Substitutions in a minibinder against shikimate kinase

Target, shikimate kinase: MKKIILLGYMGCGKSTIAKTLSKNIGVPFVDLDQYIEKKANSSINAIFEQRGEIHFRKLEHQAFVELLNSSEPMIIGLGGGTPCYANNHELLIGENVLSVYLKASIQTLFDRLSLNKSKRPLIADKSDDELKEFIAMHLFERSFYYNQAQFTVPVDDKTIDQTVLDIVATLA

Starting binder: QDENEELNLSEMRALMLELFANSGADDNNLDVLMEFIRLQANDDGTMTYARFMRILRRFKRALNRRQR

All structures and binding outcomes here were predicted by a model, and none was measured.

1. The call for methionine in place of the binder's Gln40 was that predicted binding went up. The glutamine, on helix 2, had made no steady contact, whereas methionine rested against the target's Asp129. This added packing probably outweighed the loss of a backbone hydrogen bond from binder Asn29 to target Ser143. The mutant became the baseline.

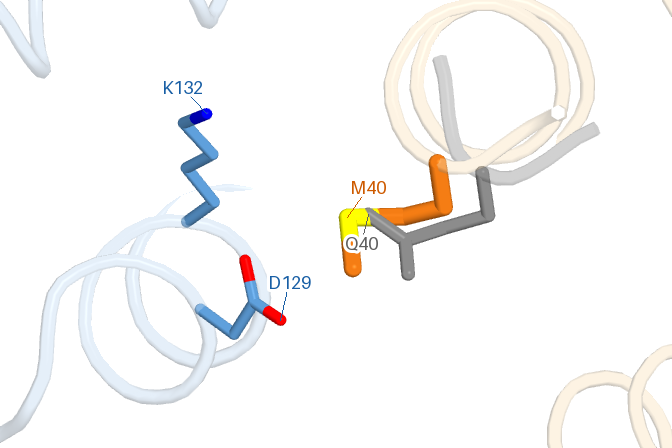
Methionine (orange) in place of the binder's Gln40 (gray), with target residues Asp129 and Lys132 in blue. These views use one predicted model apiece and draw its polar contacts as dashes; a bond that most other predictions lack is treated as absent in the text.

2. Once arginine was put in place of Leu39 on helix 2, the binder was predicted to grip the target far more loosely than the baseline did. Leucine had lain against the target's Ile106 and Lys132, but arginine left both for Gln107. A long, positive side chain probably suited neither the nonpolar isoleucine nor the like-charged lysine. Leucine was kept.

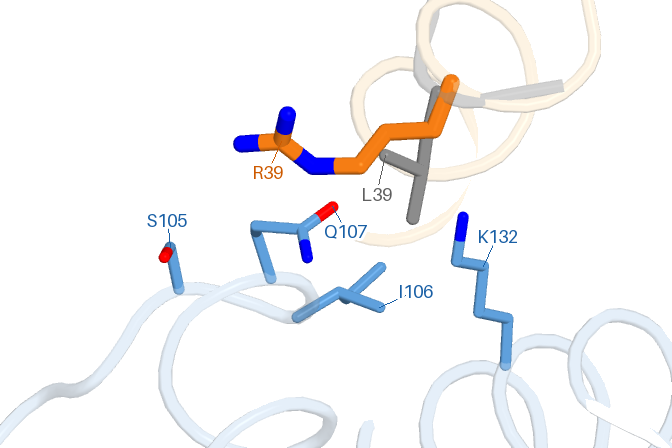
Arginine in place of Leu39, with target residues Ser105, Ile106, Gln107 and Lys132.

3. Per the model, phenylalanine in place of Leu33, glutamine in place of Phe36 and tyrosine in place of Arg66 probably impaired recognition severely. In the baseline, Leu33 on helix 2 had met the target's Phe140, Phe36 had covered its Lys132, Glu133 and Ala136, and Arg66 on helix 3 had reached its Glu141. The mutant could not be placed reliably on the target and was dropped. Losing the ring at 36 was a plausible cause, though not an isolated one.

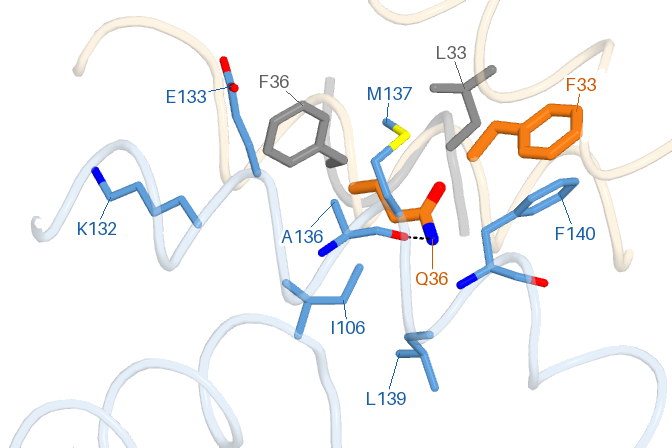
Glutamine in place of Phe36 and phenylalanine in place of Leu33, with target residues including Lys132, Glu133, Ala136 and Phe140.

4. The bottom line on serine in place of Asn29, lysine in place of Phe36 and proline in place of Arg66 was much poorer predicted binding. Asn29 had hydrogen-bonded to the target's Ser143 and the backbone of its Phe140. No trustworthy complex emerged to show new contacts, but serine may have been too short for those bonds, lysine may have repelled target Lys132, and proline may have disturbed helix 3. The baseline stood.

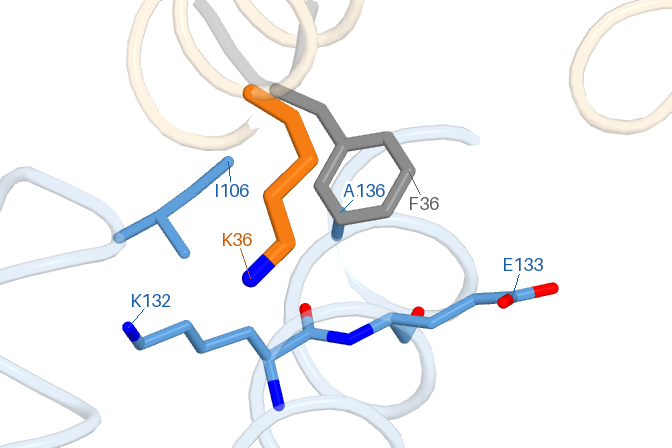
Lysine in place of Phe36, overlaid on the baseline pose, with target residues Ile106, Lys132, Glu133 and Ala136.

5. For lysine in place of Arg58 on helix 3, the call was that predicted binding stayed about flat. Either side chain leaned on the target's Glu133 and formed a salt bridge with it, suggesting that the positive charge mattered more than the group carrying it. Binder Ala62 lost touch with target Met137 at no evident cost. The baseline kept arginine.

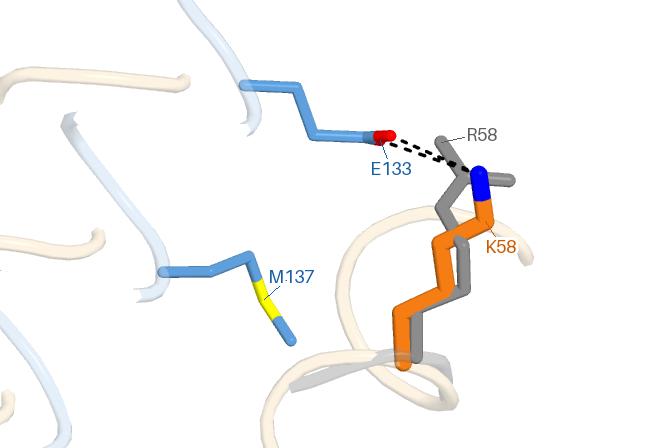
Lysine in place of Arg58, with target residues Glu133 and Met137.

6. With phenylalanine in place of Asn28, valine in place of Leu39 and leucine in place of Phe52, the binder was expected to hold the target more tightly than the baseline did. Asn28 had touched only the target's Asn147 in the baseline, while the new ring also covered its Ser143. Valine preserved the contacts with target Ile106 and Lys132, and position 52 on helix 3 had no steady partner on the target before or after. Broader packing at 28 may have helped, but no substitution was tested alone. All three were carried forward.

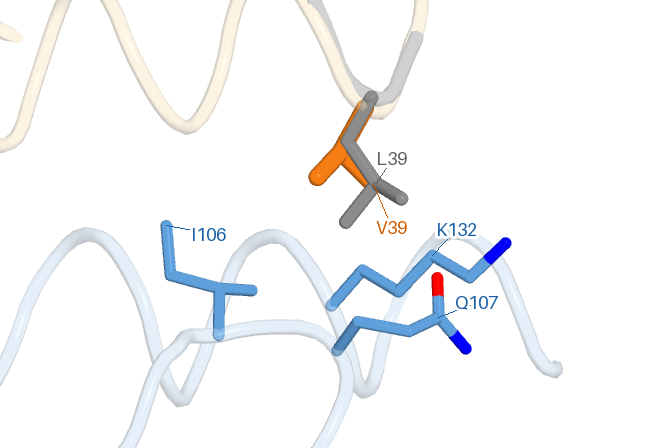
Valine in place of Leu39, with target residues Ile106, Gln107 and Lys132.

7. According to the model, histidine in place of Phe36, lysine in place of Arg58 and methionine in place of Arg66 probably weakened recognition greatly. Histidine stayed against the target's Glu133 and Ala136 but lost Lys132. Lysine kept the salt bridge to target Glu133, and methionine lay against target Phe140 and Glu141. Since lysine had been tolerated alone, the smaller, more polar ring at 36 was the likeliest culprit. None was adopted.

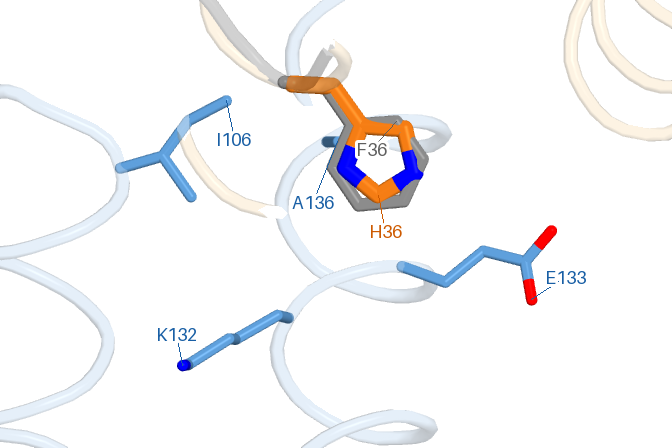
Histidine in place of Phe36, with target residues Ile106, Lys132, Glu133 and Ala136.

8. The net result of isoleucine in place of Val32 and glutamate in place of both Met40 and Phe59 was far poorer computed binding. Val32 had sat against the target's Leu139 and Phe140, Met40 against its Asp129 and Lys132, and Phe59 on helix 3 against its Ala136, Met137 and Phe140. The model found no convincing bound arrangement, and the mutant was discarded. Burying a charge in the nonpolar patch and placing another beside Asp129 could both have been costly.

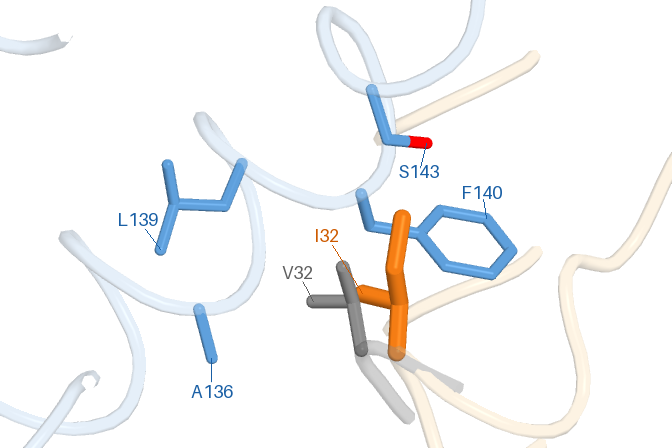
Isoleucine in place of Val32, overlaid on the baseline pose, with target residues Ala136, Leu139, Phe140 and Ser143.

9. The call on glutamine in place of Glu35, tyrosine in place of Arg58 and leucine in place of Phe59 was that predicted binding fell steeply. Glu35 on helix 2 had touched the target's Ser105 and Ile106 and hydrogen-bonded to the latter's backbone. The mutant's placement was too uncertain to read contacts from. Tyrosine could not have kept the salt bridge to target Glu133, and leucine offered less nonpolar surface, so either may have contributed. The baseline was unchanged.

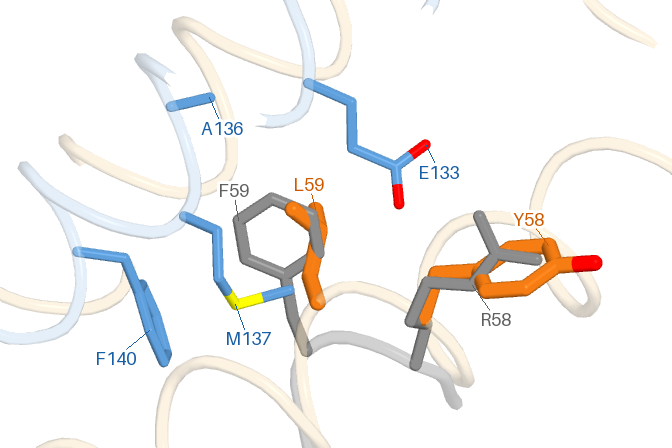
Leucine in place of Phe59 and tyrosine in place of Arg58, overlaid on the baseline pose, with target residues Glu133, Ala136, Met137 and Phe140.

10. Once aspartate stood in place of Glu35, the modelled grip was about as tight as the baseline's. The shorter acid lost the target's Ser105 but still touched Ile106 and bonded to its backbone, while binder Val39 gained contact with target Gln107. Either carboxylate apparently served to accept the hydrogen bond. Glutamate was retained.

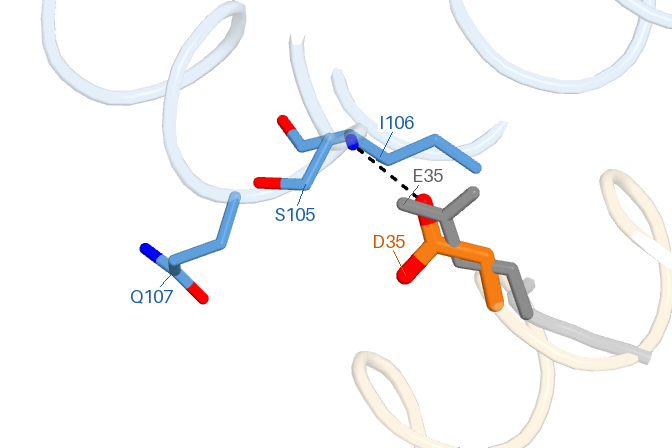
Aspartate in place of Glu35, with target residues Ser105, Ile106 and Gln107.

11. Per the model, arginine in place of Val39 probably did great harm to recognition. As in mutant 2, arginine traded the target's Ile106 and Lys132 for Gln107, and this time binder Met40 also lost Lys132. The repeat suggested that position 39 needed a compact aliphatic side chain, and valine stayed.

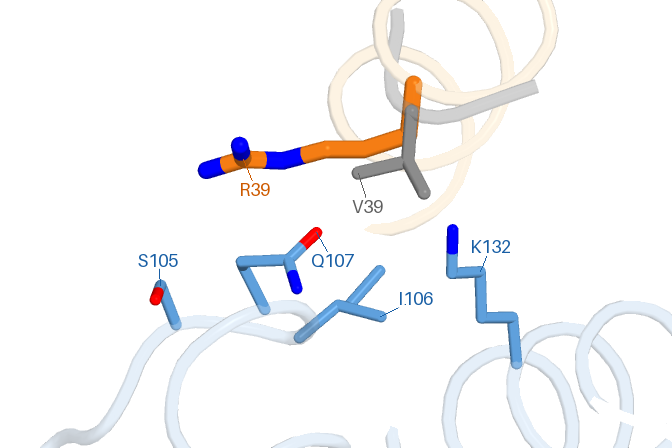
Arginine in place of Val39, with target residues Ser105, Ile106, Gln107 and Lys132.

12. The bottom line on tryptophan in place of Phe36 was much poorer predicted binding. Tryptophan kept the target's Lys132, Glu133 and Ala136 and added Ile106. However, binder Val39 lost target Lys132, and binder Met40 lost both Asp129 and Lys132. The bulkier ring seemed to gain its contact at its neighbors' expense. Phenylalanine was kept.

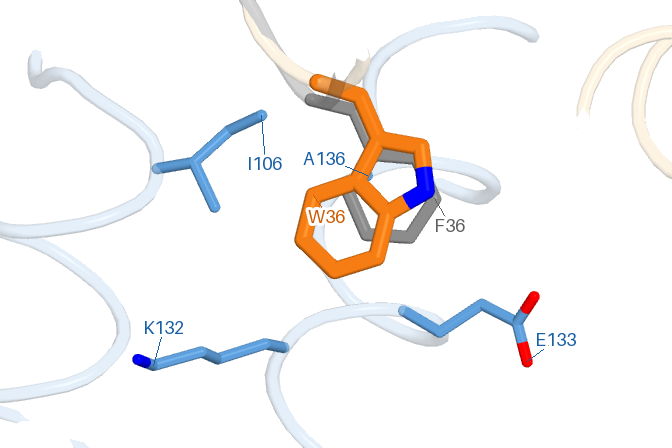
Tryptophan in place of Phe36, with target residues Ile106, Lys132, Glu133 and Ala136.

13. For aspartate in place of Phe36, the call was that computed binding went sharply down. No dependable complex was obtained. A short acid probably could not replace the ring's cover of target Ala136 and the aliphatic stems of Lys132 and Glu133, and it may also have repelled Glu133. The substitution was not kept.

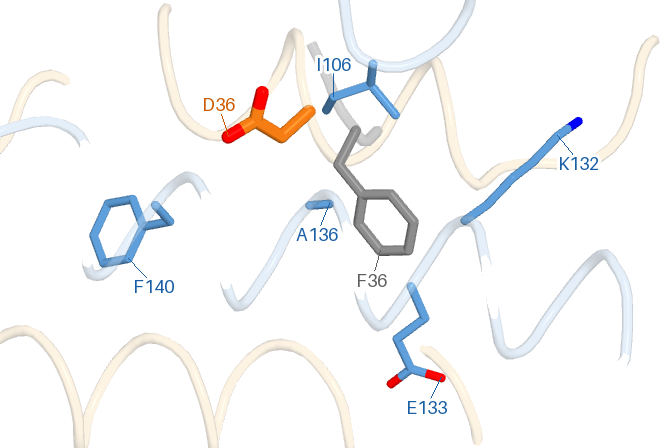
Aspartate in place of Phe36, with target residues including Lys132, Glu133 and Ala136.

14. With glutamine in place of Phe28, tryptophan in place of Asn29 and isoleucine in place of Val32, the predicted grip was far looser than the baseline's. Glutamine hydrogen-bonded to the target's Asn147 but left Ser143. Tryptophan still touched target Phe140 but lacked the hydrogen bonds to its backbone and to Ser143. Isoleucine kept only target Leu139, and binder Leu33 also lost Phe140, although binder Ala62 gained it. Together these changes suggested a poorer fit of helix 2 around Phe140, and the baseline stood.

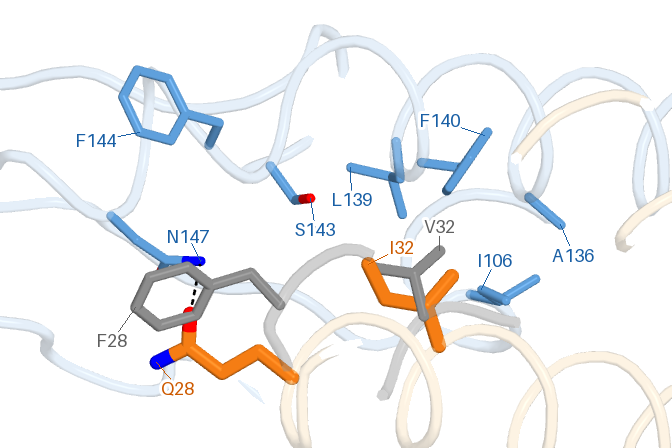
Isoleucine in place of Val32 and glutamine in place of Phe28, with target residues including Leu139, Phe140, Ser143 and Asn147.

15. In the model, proline in place of Glu3, aspartate in place of Asn42 and methionine in place of Arg66 probably enhanced recognition. Loop positions 3 and 42 made no steady target contact in either form. Arg66 had only grazed the target's Glu141, whereas methionine settled against both Phe140 and Glu141. Extra nonpolar cover for Phe140 was a plausible explanation, although the loop substitutions could have contributed and the same methionine had not rescued mutant 7. This mutant became the baseline.

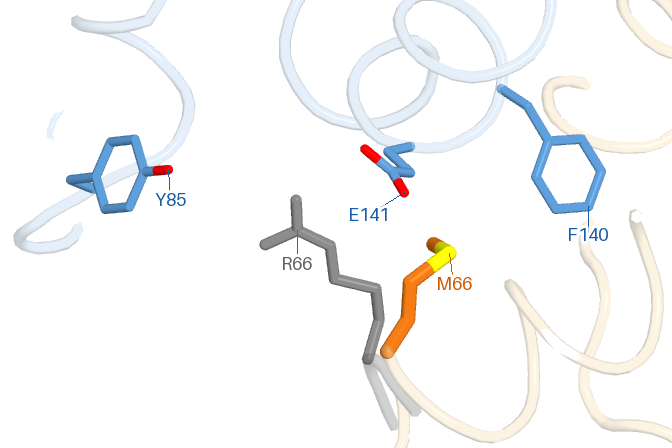
Methionine in place of Arg66, with target residues Tyr85, Phe140 and Glu141.

16. The upshot of isoleucine in place of Phe28, methionine in place of Phe36 and threonine in place of Ala62 was far poorer predicted binding. Isoleucine kept the target's Ser143 and Asn147 but missed Phe144, which Phe28 had reached in this baseline. Methionine at 36 held only target Ala136, and binder Met40 shifted from target Lys132 to Glu133. On helix 3, threonine added target Glu141 and Arg58 added target Met137, but these gains apparently did not make up for the lost rings. The mutant was set aside.

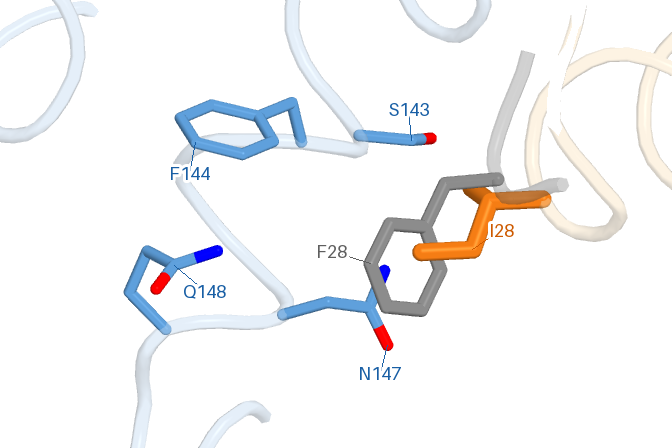
Isoleucine in place of Phe28, with target residues Ser143, Phe144, Asn147 and Gln148.

17. The call for valine in place of Phe59, lysine in place of Ala62 and leucine in place of Met66 was that modelled binding dropped a long way. Valine no longer reached the target's Ala136, and leucine lost its Phe140. Lysine formed a salt bridge with target Glu141, and binder Phe36 gained target Met137. The new ion pair probably could not compensate for thinner nonpolar packing. Nothing was carried forward.

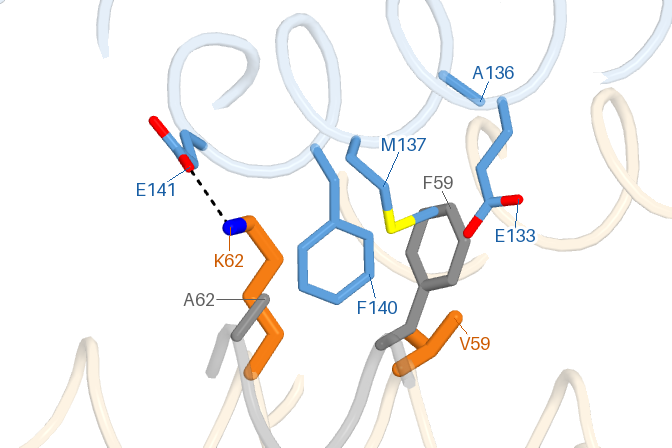
Valine in place of Phe59 and lysine in place of Ala62, with target residues including Ala136, Met137, Phe140 and Glu141.

18. Once the binder had aspartate in place of Met40, leucine in place of Phe59 and methionine in place of Ala62, it was expected to grip more loosely than the baseline. Aspartate gave up the target's Asp129 and Lys132. Leucine kept target Met137 but exchanged Ala136 and Phe140 for Glu133, and methionine spread across target Glu133, Phe134 and Met137. Binder residues Phe20, Val32 and Leu33 gained the target's Phe140, Ala136 and Met137, respectively. Meanwhile Asn29 lost its bond to the backbone of target Phe140, Val32 left that residue, and Val39 left target Ile106. The binder seemed to have shifted into a less favorable position, and the baseline was retained.

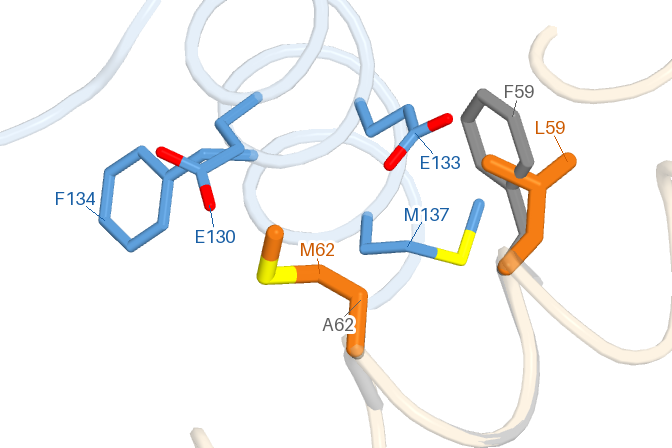
Leucine in place of Phe59 and methionine in place of Ala62, with the old binder overlaid on the new pose beside target residues Glu130, Glu133, Phe134 and Met137.

The best design overall was mutant 15, which carried Pro3, Phe28, Val39, Met40, Asp42, Leu52 and Met66. It was predicted to bind far better than the starting design, and its interface was modelled with confidence.

Final binder: QDPNEELNLSEMRALMLELFANSGADDFNLDVLMEFIRVMADDDGTMTYARLMRILRRFKRALNRMQR

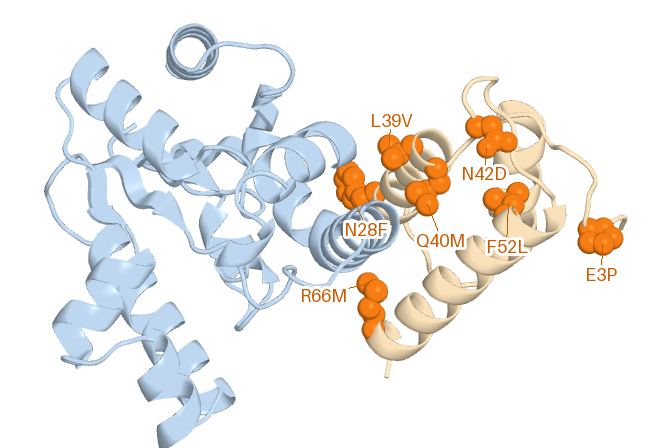
The whole final complex, with the target in pale blue, the binder in pale orange and side chains that differ from the start as orange spheres.

The predictions favored a binder that covered the target's Ala136, Met137, Leu139 and Phe140 with nonpolar side chains: Val32, Leu33 and Phe36 from helix 2, and Phe59, Ala62, Leu63 and Met66 from helix 3. Phenylalanine was strongly preferred at 36, where both a larger ring and a small acid fared far worse on their own. It also appeared preferable at 59, although that position was only changed alongside others. At one end of the site, the model favored valine or leucine at 39 against target Ile106 and Lys132, and methionine at 40 against target Asp129 and Lys132. At the other, the best design laid Phe28 across target Ser143, Phe144 and Asn147.

The favored polar contacts were Asn29 to the backbone of target Phe140, either acid at 35 to the backbone of target Ile106, and arginine or lysine at 58 opposite target Glu133. The predictions argued against arginine at 39, against every replacement tried for Phe36 and, less directly, against acids at 40 and smaller or charged side chains at 59. They also disfavored new contacts that came at the cost of existing nonpolar packing.